A lone tryptophan sits in a loop beside a phenylalanine, at one edge of a site on phosphomethylpyrimidine kinase that also takes in helix and strand. This enzyme is the target for a 79-residue minibinder. All structures and binding outcomes here are predictions from modeled complexes, not measurements.

Target: MTKKNSPRESMYRGIAMTVAGSDSGGGAGIQADLKTFAALGIFGTSAITALTAQNSRGVHHVETASPESVRRQMEAVLSDFPVGAAKTGMLAESAIIETGFWLKRRRKQ

Starting binder: SERLKPIEVMADFHKMIAEEVGIPEAAIAVALILEPDKVPLIQIEVPDLSKELRERLEKKFEEYARKNKGVEVKVEVIN

Backbone model:
């Protein structure tokens, strides 16, 4: 059925995808989202919509990813990982709680 | 992938609600939760909307997904 299992699936409560721009400063974008997923015990994946030269003082340069590039990133992740949650934009606190609660229930508690 | 359609719909809703409410996309959060045996859930966080408007938007977006994308989703617009 499946060709290959990721060994990390058994170590995490679930898998989520963030569809967002990158933030080189690490405080927003896919960087912040992936850190949040990790803190919740969720294996994070991403589809990067833009590269930004960004720090705490602002966004100094933006290079937008093509729609094809974003789609290929999503397809690459979805073909390999059983993604159970995704987000765009700011990571909504209520959606984080719902995702974490659902994933906790499947794992252990 | 069957999961690609709900993800694309989630991204569409982000743009659509920014335009309809008249606020920047950066002020909006959209999440998709995929549970086995349940209709995919899309949660949209938008500040300062009345309950009546939020419920109207939920129905509009659910209809859009079904009619325009051929996918069944449940939508919750919050705050």
């Amino acid at each position: 059925m499946t060709k290959k299992n990721s060994p990390r699936e058994s170590m995490y409560r679930g898998i989520a995808m963030t569809v967002a721009g990158s933030d080189s400063g690490g405080g927003a974008g896919i960087q912040a989202d992936l850190k949040t997923f990790a803190a919740l015990g969720i294996f994070g994946t991403s589809a990067i919509t833009a590269l930004t030269a960004q720090n705490s003082r602002g966004v100094h340069h933006v290079e937008t990813a093509s729609p094809e590039s974003v789609r290929r990133q999503m397809e690459a992740v979805l073909s390999d990982f059983p993604v159970g949650a995704a987000k765009t934009g700011m990571l909504a606190e209520s959606a984080i709680i719902e995702t974490g609660f659902w994933l906790k229930r499947r794992r252990k508690q | 992938s069957e999961r690609l359609k709900p993800i694309e719909v989630m991204a569409d809703f982000h743009k659509m609600i920014a335009e309809e409410v008249g606020i920047p996309e950066a002020a909006i959060a959209v999440a998709l939760i995929l549970e086995p045996d349940k209709v995919p859930l899309i949660q949209i966080e938008v500040p300062d909307l009345s309950k009546e408007l939020r419920e109207r938007l939920e129905k509009k977006f659910e209809e859009y997904a079904r009619k325009n994308k051929g996918v069944e989703v449940k939508v919750e617009v919050i705050n």

At the start, the binder's first strand pairs with the target's backbone from Gly84 to Thr88, and its first helix lies against the target's Met74 and Leu78. Each step makes one swap in the incumbent, the best design so far. Swapped residues are the binder's, and the residues they touch are the target's.

## Step 1: Ile17Met

Ile17, in the first helix, has no steady target contact. Is the Ile17Met variant predicted to bind more poorly than the starting design? No, far better, and it becomes the incumbent.

Methionine makes no steady contact either, but the binder's Ala31, Ile33 and Glu45 now pack against Ile96, Phe101 and Ser94, respectively. The flexible side chain may act indirectly, letting the binder's strands settle onto the target.

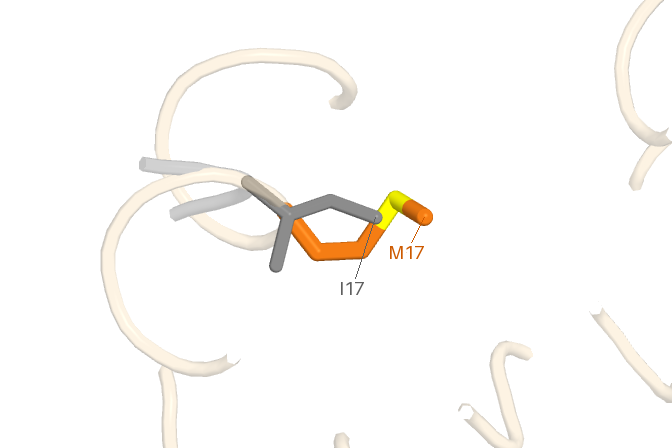
Ile17Met, with the old side chain gray and the new one orange; target residues, blue in these close-ups, are too distant to appear. Throughout, dashed lines are the polar contacts of just the one model drawn; a bond that most other predictions lack is treated as absent in the text.

## Step 2: Ile33Tyr

Ile33, on the first strand, rests against Phe101 and Trp102. True or false: Ile33Tyr would outperform the incumbent in predicted binding? False, it would underperform.

Tyrosine keeps both aromatic partners and adds Ala85, but the binder's Glu45 loses contacts with Ser94 and Ala95. The larger ring may nudge the neighboring strand away.

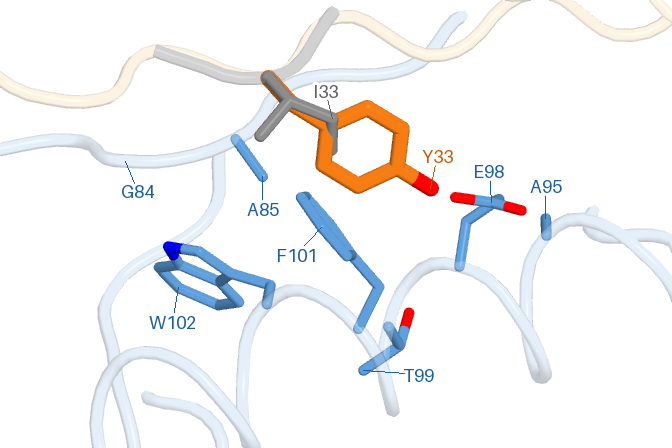
Ile33Tyr with the target's Ala85, Phe101 and Trp102.

## Step 3: Ile7Leu

Ile7, in the first helix, meets the target's Met17, Met74 and Leu78. Is Ile7Leu a help, a hindrance or neither for predicted binding? A major hindrance.

Leucine touches the same residues, yet the binder's Glu45 loses its hydrogen bonds to Ser94 and Ala95. This hydrophobic patch seems sensitive to side-chain shape.

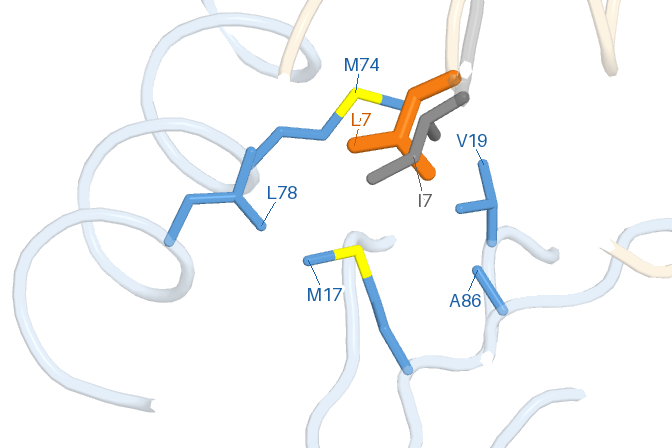
Ile7Leu with the target's Met17, Met74 and Leu78.

## Step 4: Glu8Leu

Glu8, in the same helix, forms a salt bridge with Arg71. Is Glu8Leu expected to be a poorer binder than the incumbent? Yes, much poorer.

Leucine only grazes Met74 and cannot pair with a positive charge, which probably accounts for the drop.

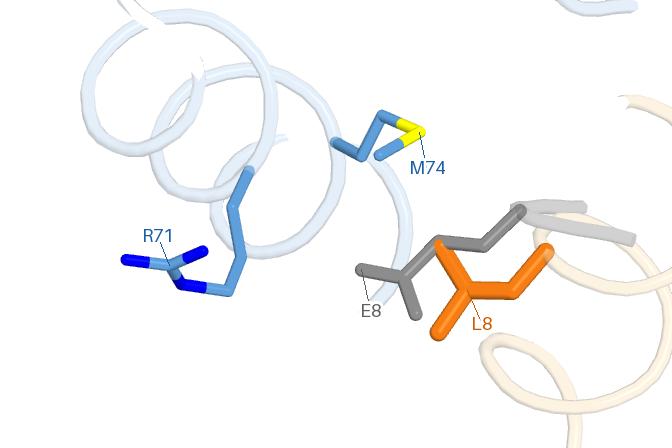
Glu8Leu with the target's Arg71 and Met74.

## Step 5: Arg3Lys

Arg3, early in the first helix, leans on Leu78 and hydrogen-bonds to the backbone of Leu78 and Phe81. True or false: Arg3Lys would beat the incumbent in modeled binding? True, and it takes over, carrying Ile17Met with it.

Lysine still leans on Leu78 but bonds to the backbone of Val83 instead. Its slimmer tip may suit this loop better while keeping the positive charge.

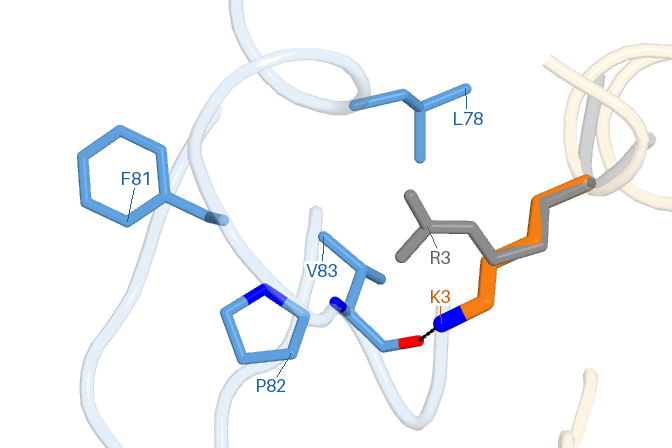
Arg3Lys with the target's Leu78, Phe81 and Val83.

## Step 6: Glu8Asp

In the new incumbent, Glu8 only brushes Arg71. What is the predicted verdict on Glu8Asp: help, hindrance or neither? A large hindrance.

Aspartate has no steady contact, and the binder shifts, gaining a bond from His14 to the Thr88 backbone but losing the one from Lys3 to Val83. Together with step 4, this suggests that both charge and reach matter.

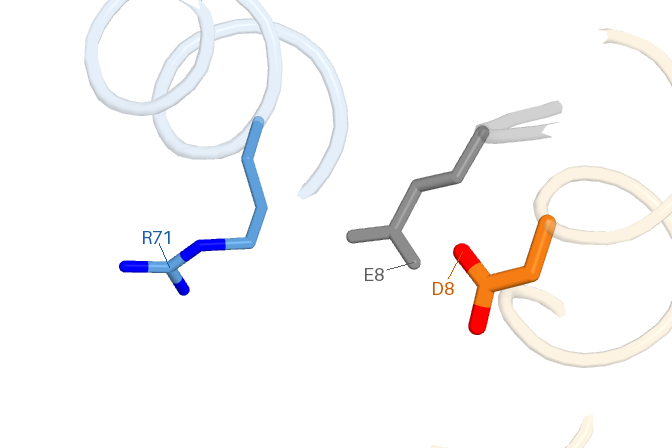
Glu8Asp with the target's Arg71.

## Step 7: Leu32His

Leu32, on the first strand, pairs backbones with Ala86 and packs against it. Does Leu32His make a poorer binder in the model? Yes, far poorer.

No reliable bound arrangement emerges. A polar ring is probably hard to bury where the strands meet.

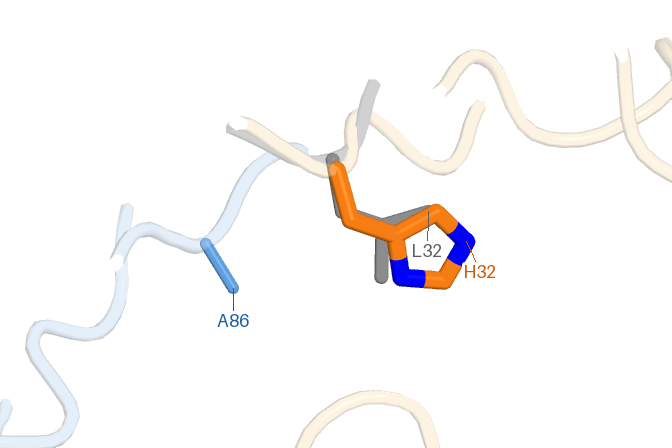
Leu32His, overlaid on the incumbent's pose, with the target's Ala86.

## Step 8: Ile7Tyr

Ile7 still sits against the target's Met17, Met74 and Leu78. True or false: Ile7Tyr is predicted to outperform the incumbent? False, it falls far short.

Tyrosine adds Ala86, but the pose moves and the binder's Ser1 and Leu4 leave Leu78. As with leucine, reaching the same partners seems to count for less than fitting among them.

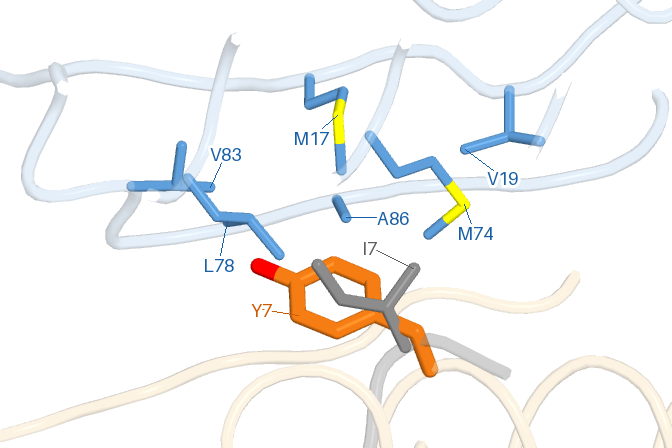
Ile7Tyr with the target's Met17, Met74, Leu78 and Ala86.

## Step 9: Gln43Asp

Gln43, on the second strand, lies against Thr99. Would Gln43Asp help predicted binding, hinder it or do neither? It would hinder it greatly.

Aspartate touches Phe101 instead, and the binder's Ser1, Lys3 and His14 lose contacts. The shorter side chain may be unable to reach Thr99.

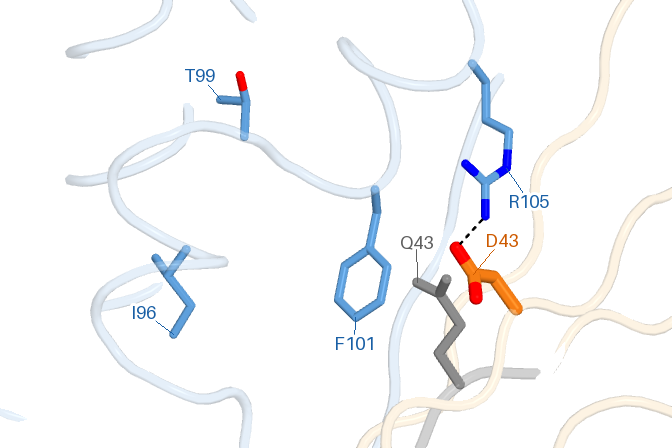
Gln43Asp with the target's Thr99 and Phe101.

## Step 10: Ala31Ser

Ala31, on the first strand, nestles against Ile96. Is Ala31Ser a weaker predicted binder than the incumbent? Yes, much weaker.

Serine merely skims Ala86 and Lys87, and the binder's Glu45 loses contacts with Ser94 and Ala95. A hydroxyl probably sits badly beside the nonpolar Ile96.

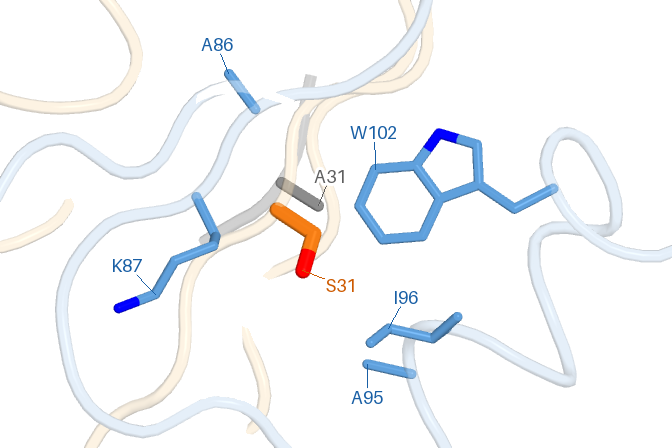
Ala31Ser with the target's Ala86, Lys87 and Ile96.

## Step 11: Glu45Lys

Glu45, on the second strand, hydrogen-bonds to Ser94 and the Ala95 backbone, and packs against both and Ile96. True or false: Glu45Lys would come out ahead in computed binding? False, it trails badly.

Lysine keeps Ile96 and forms a salt bridge with Glu93, but the binder's Ala31, Ile33 and Gln43 lose packing. The bridge apparently cannot replace the hydrogen bonds that glutamate accepts.

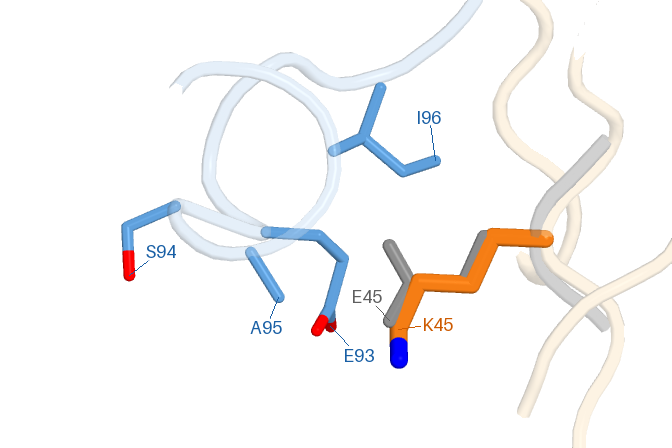
Glu45Lys with the target's Glu93, Ser94, Ala95 and Ile96.

## Step 12: Gln43Asn

Gln43 remains in contact with Thr99. Is Gln43Asn expected to be a help, a hindrance or neither? A serious hindrance.

Asparagine meets Ala95 instead and the pose shifts, bringing the binder's Glu8 into a salt bridge with Arg71 but taking Ala31 off Ile96. Since neutral and charged replacements both suffer, lost length is the likely cause.

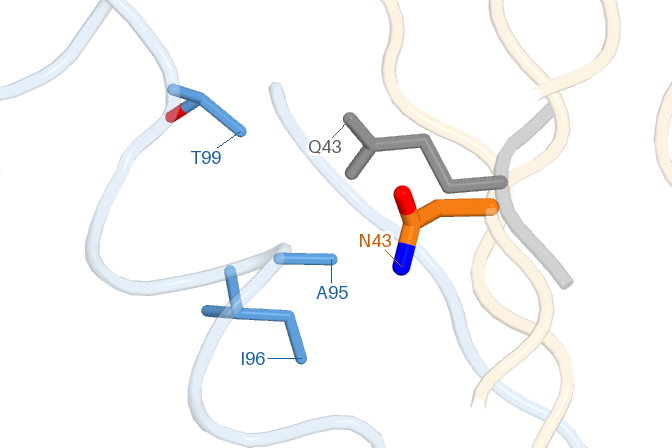
Gln43Asn with the target's Ala95, Ile96 and Thr99.

## Step 13: Leu34Val

Leu34, in the loop after the first strand, shares a backbone hydrogen bond with Gly84 and packs over it. Is Leu34Val modeled as a poorer binder? Yes, by a wide margin.

Valine keeps the bond but loses the packing, and the binder's Ile33 leaves Trp102. Valine is probably too short to cover the glycine.

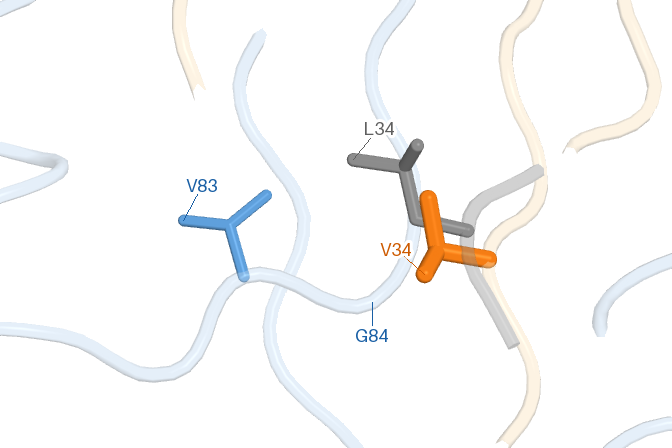
Leu34Val with the target's Val83 and Gly84.

## Step 14: Leu4Phe

Leu4, in the first helix, fits against Arg71, Met74 and Leu78. True or false: Leu4Phe would improve on the incumbent's predicted binding? False, it would do far worse.

Phenylalanine trades Arg71 for Glu75, while the binder's Lys3 and His14 lose hydrogen bonds to Val83 and Thr88. The ring may be too bulky for the helix to sit properly.

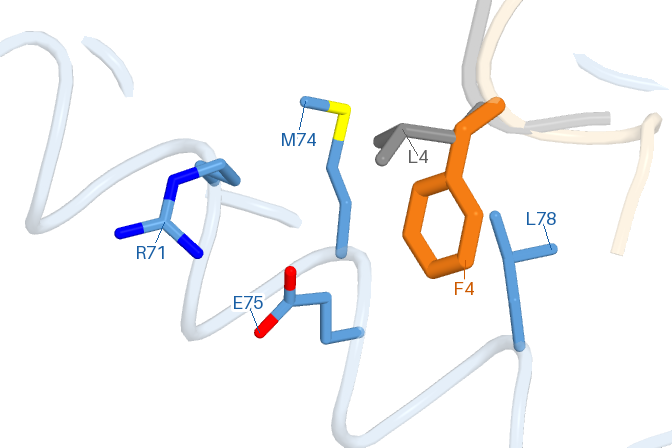
Leu4Phe with the target's Arg71, Met74, Glu75 and Leu78.

## Step 15: Ala29Pro

Ala29, on the first strand, lightly touches Thr88, Gly89, Met90, Ser94 and Ile96. For computed binding, is Ala29Pro a help, a hindrance or neither? A large hindrance.

Proline packs against Met90 and Ser94, but the binder's Ile33 leaves Phe101 and Gln43 leaves Thr99. Its rigid ring may crowd this spot and distort the strand.

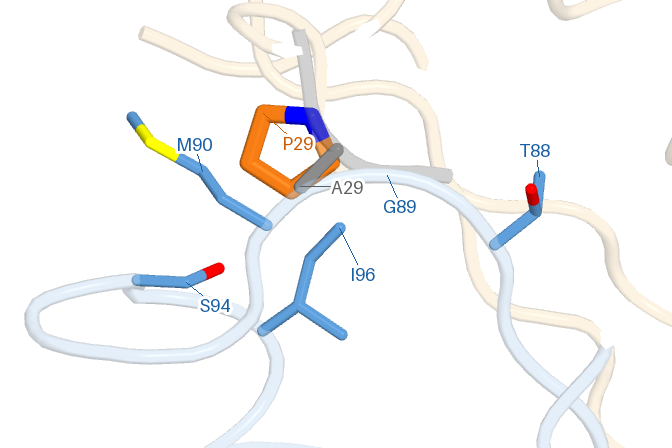
Ala29Pro with the target's Thr88, Gly89, Met90, Ser94 and Ile96.

## Step 16: Leu34Lys

Leu34 still covers Gly84 and bonds to its backbone. Is Leu34Lys predicted to bind less well than the incumbent? Yes, far less well.

The model cannot place this binder with confidence. Along with the valine result, that suggests a need for both length and nonpolar character.

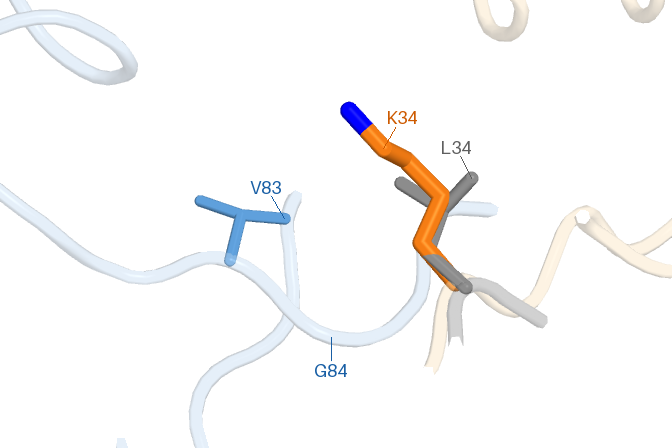
Leu34Lys, overlaid on the incumbent's pose, with the target's Val83 and Gly84.

## Step 17: Leu4Lys

Leu4 retains its contacts with Arg71, Met74 and Leu78. True or false: Leu4Lys is expected to outdo the incumbent? False, it lags far behind.

The binder's placement becomes uncertain. Lysine would put a positive charge near Arg71 and a largely hydrophobic patch, probably a poor match for both.

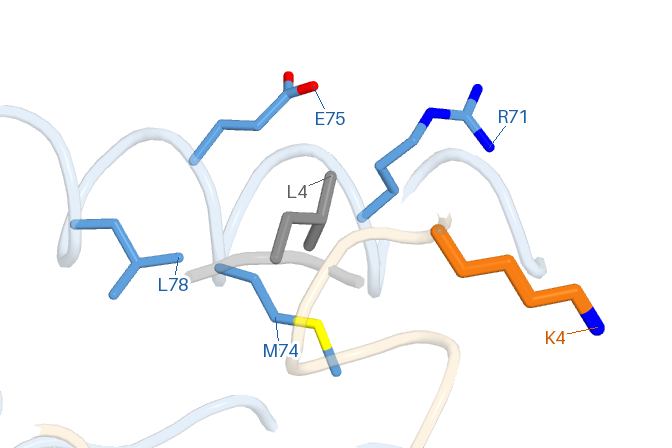
Leu4Lys, overlaid on the incumbent's pose, with the target's Arg71, Met74 and Leu78.

## Step 18: Ala29Met

Ala29 makes only glancing contacts, around Thr88 to Met90 and with Ser94 and Ile96. Does Ala29Met help, hinder or leave predicted binding unchanged? It hinders it severely.

Methionine reaches Leu91, but the pose shifts and the binder's Ser1, Lys3 and Ile7 lose contacts. As with proline, there seems to be little room for anything larger than alanine.

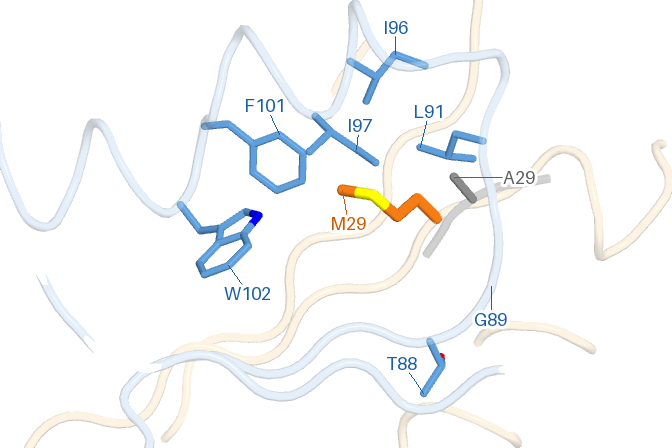
Ala29Met with the target's Thr88, Gly89, Leu91 and Ile96.

## What this target wants

The best design is Ile17Met + Arg3Lys, predicted to bind far better than the start, with a confidently modeled interface.

Final binder: SEKLKPIEVMADFHKMMAEEVGIPEAAIAVALILEPDKVPLIQIEVPDLSKELRERLEKKFEEYARKNKGVEVKVEVIN

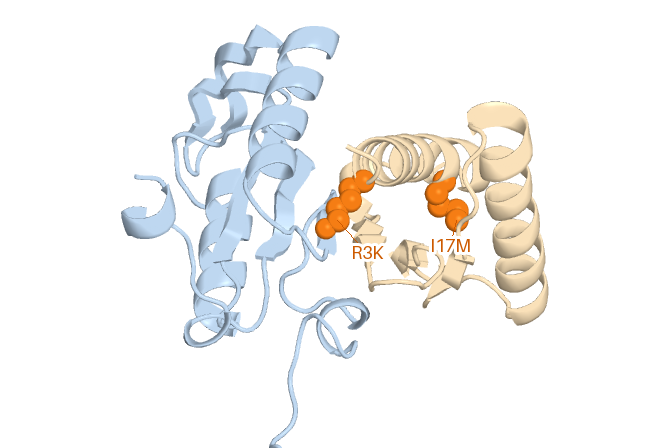
The final complex, with the target pale blue, the binder pale orange and the side chains of its Lys3 and Met17 as orange spheres.

The predictions favor a binder strand whose Val30, Leu32 and Leu34 pair backbones with the target's Thr88, Ala86 and Gly84. Along it, they favor leucines at 32 and 34, small alanines at 29 and 31, and isoleucine at 33 against the target's Phe101 and Trp102.

On the binder's helix, they favor aliphatic Leu4 and Ile7 against the target's Met74 and Leu78, lysine at 3 for the Val83 backbone, a long acid at 8 near Arg71, and methionine at 17, away from the contact surface. The binder's Met10 and His14 also touch the target's strand, though neither is varied. On the second strand, the models prefer the reach of Gln43 toward the target's Thr99 and the hydrogen bonds of Glu45 to its Ser94 and Ala95.

The predictions disfavor aromatic rings in aliphatic positions, polar groups at nonpolar contacts, shortened side chains and a reversed charge at 45. A new contact often comes at the cost of others elsewhere, so judge each swap by the whole interface.